# Shaping a nanobody interface against a bacterial PC4 domain protein

The starting design was a 126-residue nanobody that sat against its target mainly through two loops, CDR2 and CDR3. The target was a bacterial protein containing a transcriptional coactivator p15 (PC4) C-terminal domain. All structures and effects on binding described here were computed predictions, and none was measured in a laboratory.

Target sequence: MKQVAQLDVTDNKRLVLSIGEFRGAERVDLRQYVKVKDTDEYIPTPKGINFSAEWIDDFVKMVEKLKEN

Starting design: EVQLVESGGGVVQPGGSLRLSCAASGFTLDDYAMYWYRQAAGIERELIASIIEPDITWYVDSVKGRFTISRDNSENTMYLQMNSLRAEDTGLYYCARREEDDVDPDELSASDMAYWGQGTLVTVSS

Residues are numbered sequentially along each chain, without an antibody numbering scheme. In the binder's CDR2, I52 lay against target P44, T45 and P46, while P54 and D55 met target F22. Binder I56 sat among target M1, D29, R31 and P44, and W58 covered target E41, I43 and P44. In CDR3, the backbone of L108 hydrogen-bonded to the backbone of target K35 and K37, and D104 formed a salt bridge with target K47.

## The CDR2 and CDR3 contact patches

The first candidate, I56Y, scored below the starting design. Isoleucine had fitted among target M1, D29, R31 and P44, whereas the tyrosine variant could not be placed reliably on the target. A large, rigid ring may have been too much for that space. The start remained the working design, the best so far and the base for the next replacement.

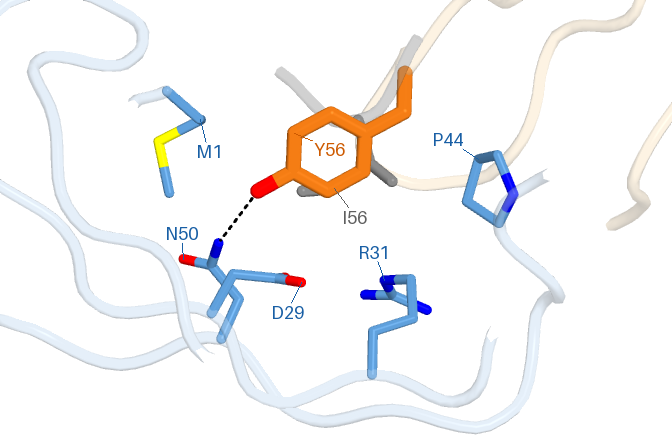
I56Y is shown with the old side chain gray, the new one orange, and target M1, D29, R31 and P44 blue. Each close-up shows one of several predicted models, with close polar atoms joined by dashes; the text follows the consensus of the predictions, so the two can differ.

E107V left predicted affinity about level. Glutamate had rested against target N12 and K37, and valine kept both neighbours while also touching target K35. A negative charge therefore seemed dispensable here, despite the nearby lysines. The replacement was not kept.

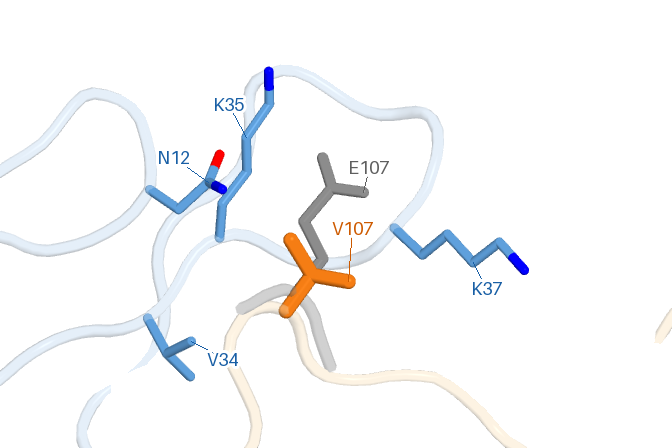
E107V is shown beside target N12, K35 and K37.

With D55A, predicted affinity rose. Aspartate had leaned on target F22 and hydrogen-bonded to target N50. Alanine gave up the bond but stayed against the ring, and elsewhere binder D101 gained contact with target P46. A carboxylate pays a price for shedding water beside an aromatic ring, and the hydrogen bond may not have repaid it. D55A entered the working design.

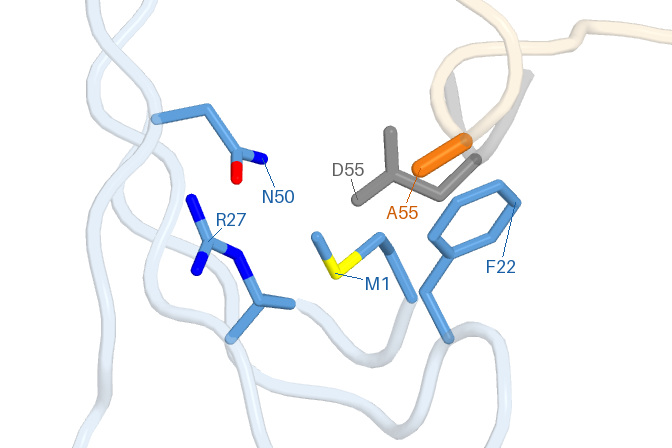
D55A is shown near target F22 and N50.

## The target's surface from K35 to P46

Combining I52Y with L108T brought a large predicted loss. Binder I52 had lain along target P44 to P46, and L108 had touched target I43 while pairing its backbone with K35 and K37. No dependable arrangement of the complex emerged afterwards. Tyrosine might have crowded the first site, or threonine offered too little nonpolar surface at the second. Both were discarded.

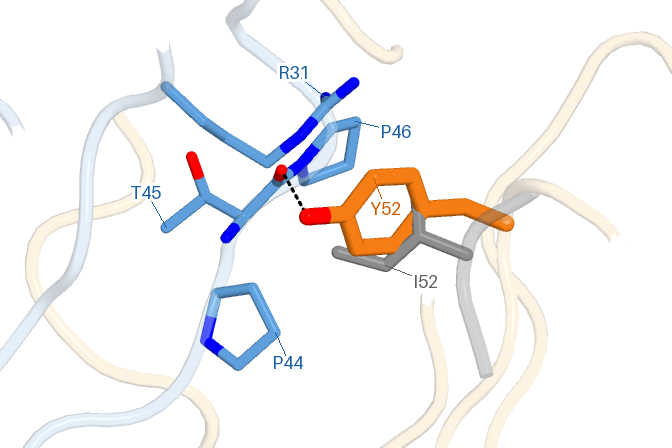
I52Y is shown with target R31, P44, T45 and P46.

The candidate carrying P54I and L108D scored far below the working design. Its position on the target was uncertain, so the fate of the old contacts, proline with target F22 and leucine with target I43, could not be read. Placing a charge against nonpolar I43 was a plausible cost, although removing proline could also have altered CDR2.

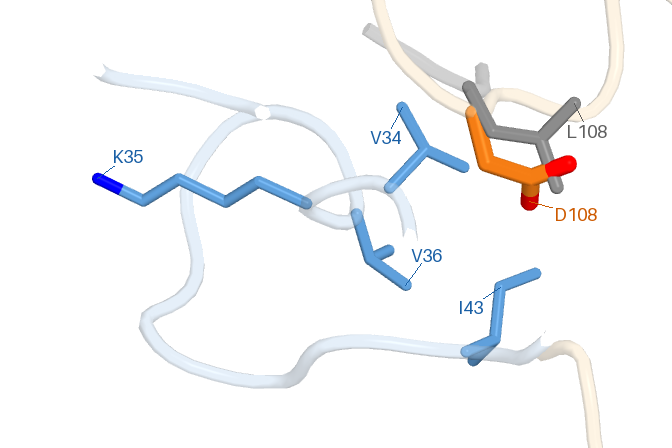
L108D is shown beside target V34, K35, V36 and I43.

I52G together with E107W made a much poorer predicted binder. Again the model gave no trustworthy placement. Glycine removed the side chain that had met target P44 to P46, while tryptophan added bulk where glutamate had touched target N12 and K37. Either could have been responsible, and neither was retained.

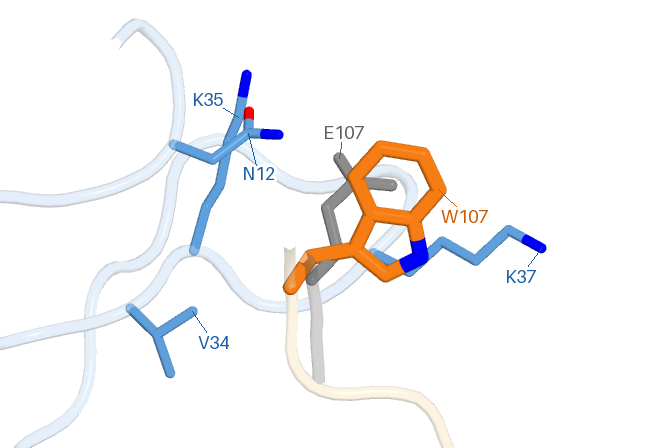
E107W is shown near target N12, K35 and K37.

When I56L was paired with D106T, predicted affinity fell sharply. Leucine kept contact with target M1, D29 and R31 but lost P44. Threonine still touched target N12, though without the hydrogen bond that aspartate had made. Elsewhere, binder L47 reached target V36 and binder D101 left target P46. Leucine and isoleucine differ only in where they branch, so shape may have mattered at position 56, but the lost hydrogen bond was a competing explanation.

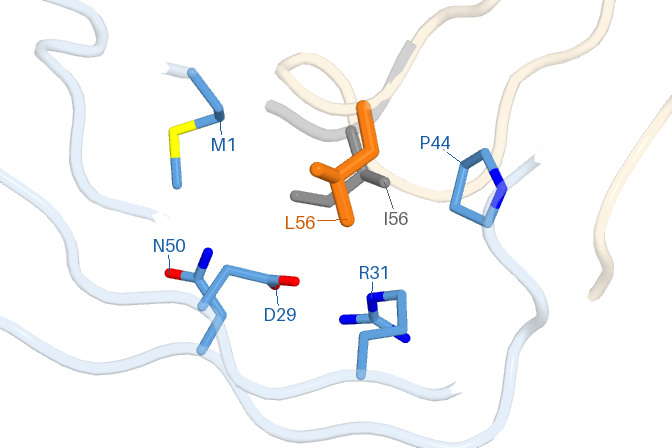
I56L is shown among target M1, D29, R31 and P44.

P54F with E107V produced a predicted gain. Proline had touched only target F22, whereas phenylalanine reached both F22 and N50. Valine kept glutamate's contacts with target N12 and K37. Binder I52 traded target T45 and P46 for R31, and binder L47 met target V36. Because E107V alone had been neutral earlier, aromatic packing against F22 was the likelier source of the gain, although P54F was never tested alone. Both replacements joined the working design.

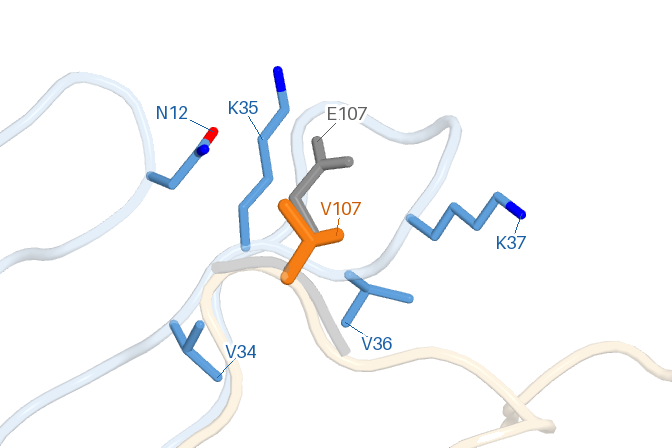
E107V is shown with target N12, K35, V36 and K37.

L108W scored below this new working design. Tryptophan preserved the backbone bonds to target K35 and K37 and the contact with I43, and extended to target V34 and V36. Salt bridges also appeared from binder E53 to target R31 and from binder D104 to target K13. However, D104 lost its hold on target T45, and binder L47 shifted from target V36 to I43. The larger ring may have gained its contacts by disturbing the surrounding fit, and leucine stayed.

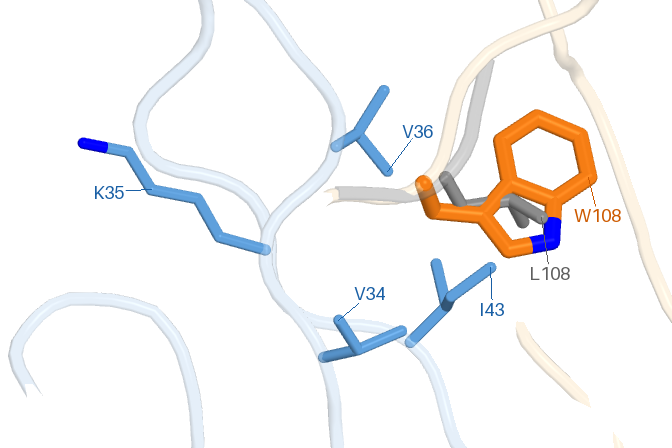
L108W is shown against target V34, K35, V36 and I43.

## CDR1 and the rim of the interface

D30G combined with E100S gave a better predicted binder. Neither position made a lasting contact with the target before or after, so the contacts did not explain the result. Removing two negative charges from an acidic binder, or changing how its loops could bend, might have helped indirectly. The pair was carried forward.

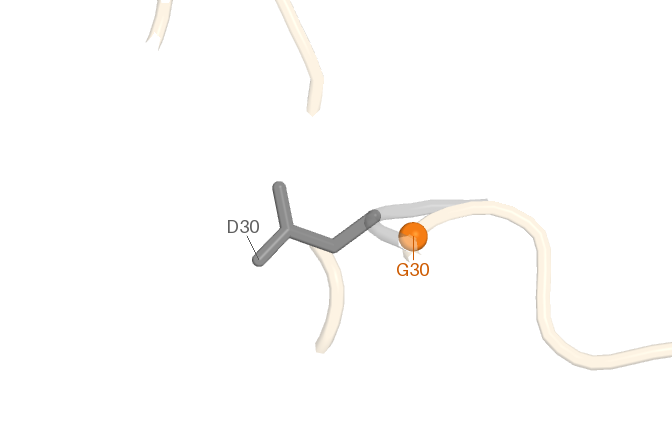
D30G is shown, with no target residue close enough to draw.

G30D and F54G together caused a large predicted loss. Position 30 still made no steady contact. Phenylalanine had covered target F22 and N50, but glycine only grazed target R23. Binder Y35 and S50 also came away from target I43, and I52 exchanged target R31 for T45. The result was consistent with a useful ring at position 54, although restoring the aspartate could have contributed.

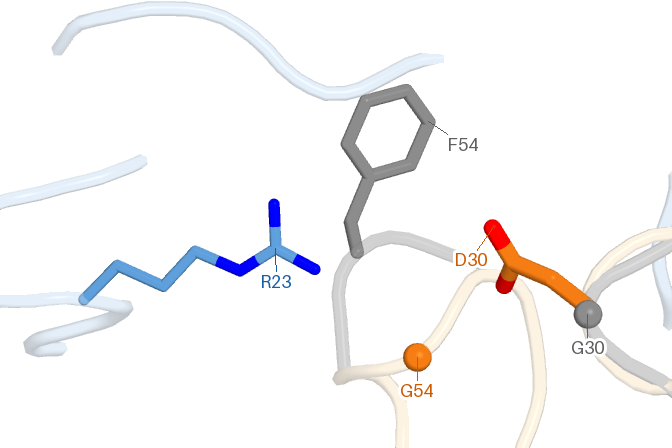
F54G and G30D are shown with target R23, the old binder laid onto the new pose.

L29I made no appreciable difference to predicted affinity. Neither side chain engaged the target steadily. Some contacts elsewhere lapsed, including binder Y35 against target I43 and the hydrogen bond from binder W58 to the backbone of target Y42, without evident cost. The working design kept leucine.

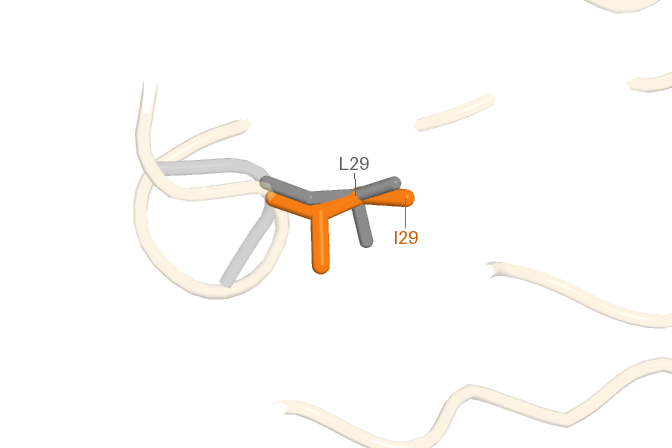
L29I is shown, with no target residue within drawing range.

## Side chains across CDR2 and CDR3

W58F scored about level with the working design. Tryptophan had spread over target V36, E41, I43 and P44 and donated a hydrogen bond to the backbone of Y42. Phenylalanine covered the same residues and touched Y42 without that bond, while binder D61 gained a backbone hydrogen bond with target E41. An aromatic face appeared to be enough here. Tryptophan was left in place.

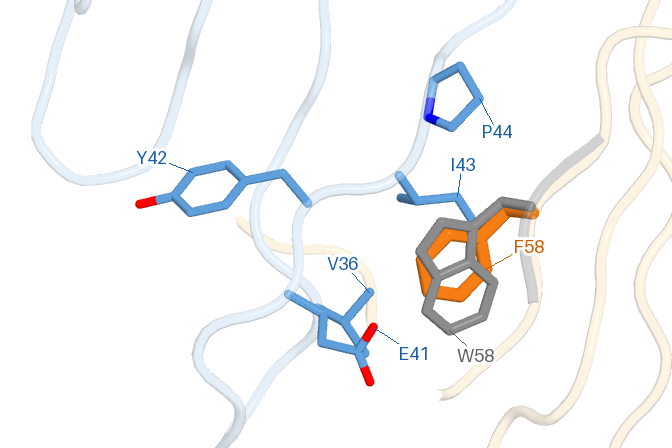
W58F is shown over target V36, E41, Y42, I43 and P44.

A55E with V107E left predicted affinity essentially unchanged, and neither was adopted. Glutamate at 55 touched target F22 as alanine had, and glutamate at 107 kept target K37 while exchanging N12 for K35. This qualified the reading of D55A, since charge itself seemed tolerable at 55. Glutamate's longer chain may have held the carboxylate clear of the ring more easily than aspartate's could.

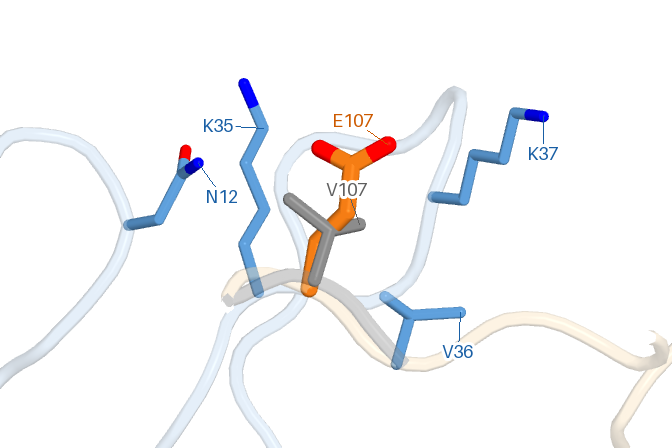
V107E is shown beside target N12, K35 and K37.

After D101Q, predicted affinity fell. Both side chains rested on target P46, so the contacts offered no explanation. Aspartate's charge or shorter length may have suited the conformation of CDR3, and it was retained.

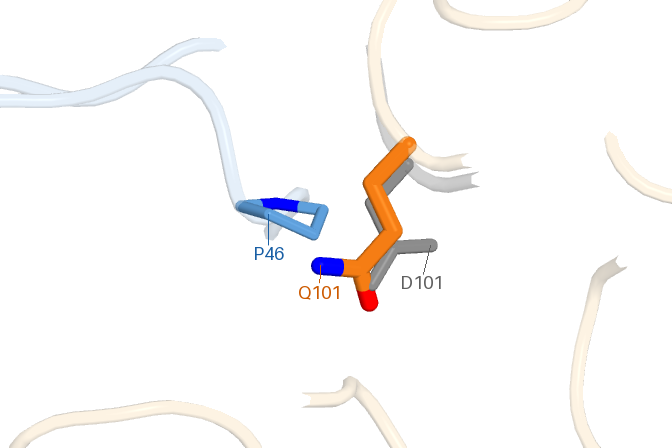
D101Q is shown next to target P46.

The combination of A33V and I56M was a far poorer predicted binder. Valine touched target P46 just as alanine had. Methionine kept target M1 and R31 and added D29 but, like leucine before it, missed P44. Binder Y35 and S50 lost target I43, and W58 lost target V36. Either the flexible methionine or the extra bulk at 33 could have unsettled this nonpolar patch.

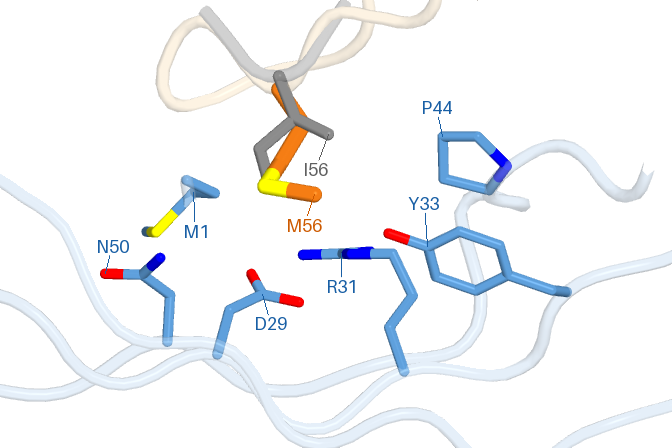
I56M is shown among target M1, D29, R31 and P44.

D101R plus V107Y scored far below the working design. Arginine only brushed target P46, where aspartate had rested. Tyrosine kept valine's contacts and added target K35 and a hydrogen bond to target N12, yet binder Y35, S50 and W58 lost contacts with target I43 or V36. Given the result for D101Q, losing the aspartate probably contributed, although a cost from tyrosine could not be excluded.

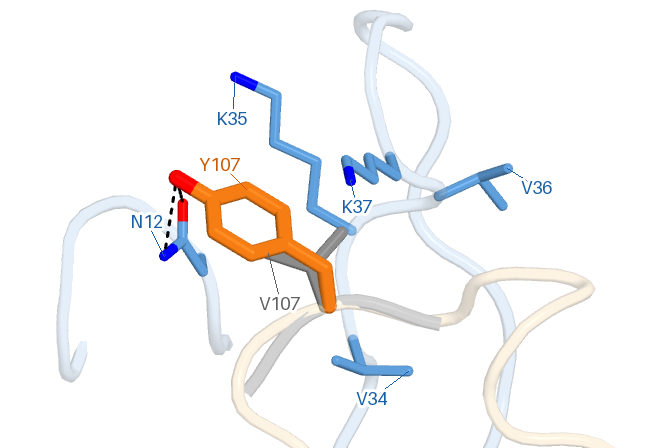
V107Y is shown near target N12, K35 and K37.

I56R led to a predicted loss. Isoleucine had nestled against target M1, R31 and P44. Arginine kept M1, formed a salt bridge with target D29 and hydrogen-bonded to target Y33, but it lost P44 and brought its positive charge close to target R31. The new polar bonds apparently did not make up for the repulsion and the poorer nonpolar fit.

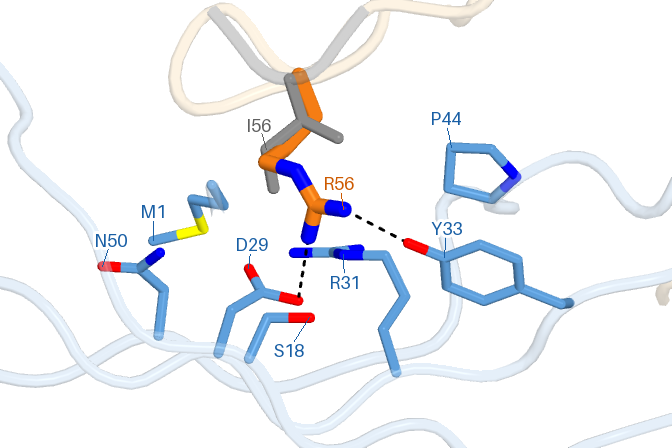
I56R is shown with target M1, D29, R31, Y33 and P44.

D102E with S109G gave neither a predicted gain nor a loss. Position 102 kept its backbone hydrogen bond with target K47, while glycine retained only a trace of serine's contact with target K37. Neither replacement seemed to disturb anything essential, and the working design stood.

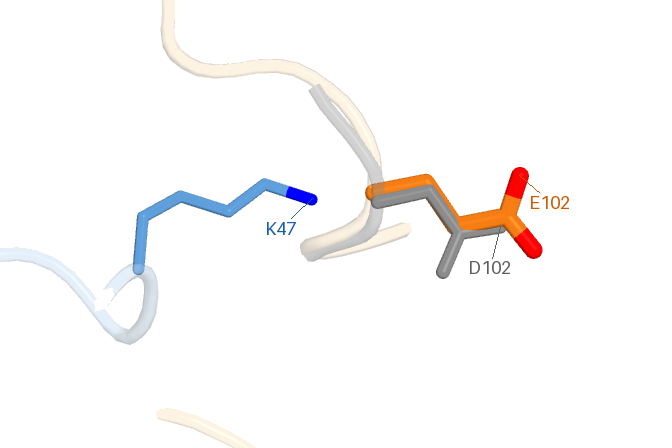
D102E is shown beside target K47.

## The assembled interface

The best design overall carried D30G, P54F, D55A, E100S and E107V. It was a far better predicted binder than the start, and its interface was modelled with confidence.

Final design: EVQLVESGGGVVQPGGSLRLSCAASGFTLGDYAMYWYRQAAGIERELIASIIEFAITWYVDSVKGRFTISRDNSENTMYLQMNSLRAEDTGLYYCARRESDDVDPDVLSASDMAYWGQGTLVTVSS

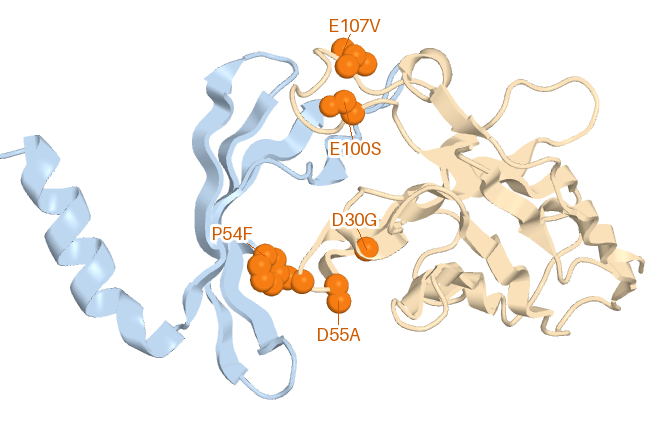
The whole final complex is shown with the target pale blue, the binder pale orange, and the side chains that differ from the start as orange spheres.

Against this target, the predictions favored a closely fitted, mostly nonpolar CDR2. That meant isoleucine at binder position 52 beside target R31 and P44, phenylalanine at 54 against target F22 and N50, and alanine in preference to aspartate at 55. At 58, either tryptophan or phenylalanine served to cover target V36, I43 and P44. Position 56 appeared to need isoleucine's compact, branched shape, since every candidate that replaced it scored lower, and those that could be placed all lost its contact with target P44.

In CDR3, the predictions favored aspartate at 101 beside target P46, and leucine at 108 against target I43 with its backbone paired to K35 and K37. Position 107 accepted valine or glutamate, and away from the contact surface, glycine at 30 and serine at 100 were favored as a pair. The changes to avoid were bulk or positive charge at 56 and tryptophan at 108. On the weaker evidence of paired replacements, so were glycine at 52 or 54, tyrosine at 52, and small polar side chains at 108. New salt bridges or hydrogen bonds brought no predicted benefit in candidates where the existing packing gave way.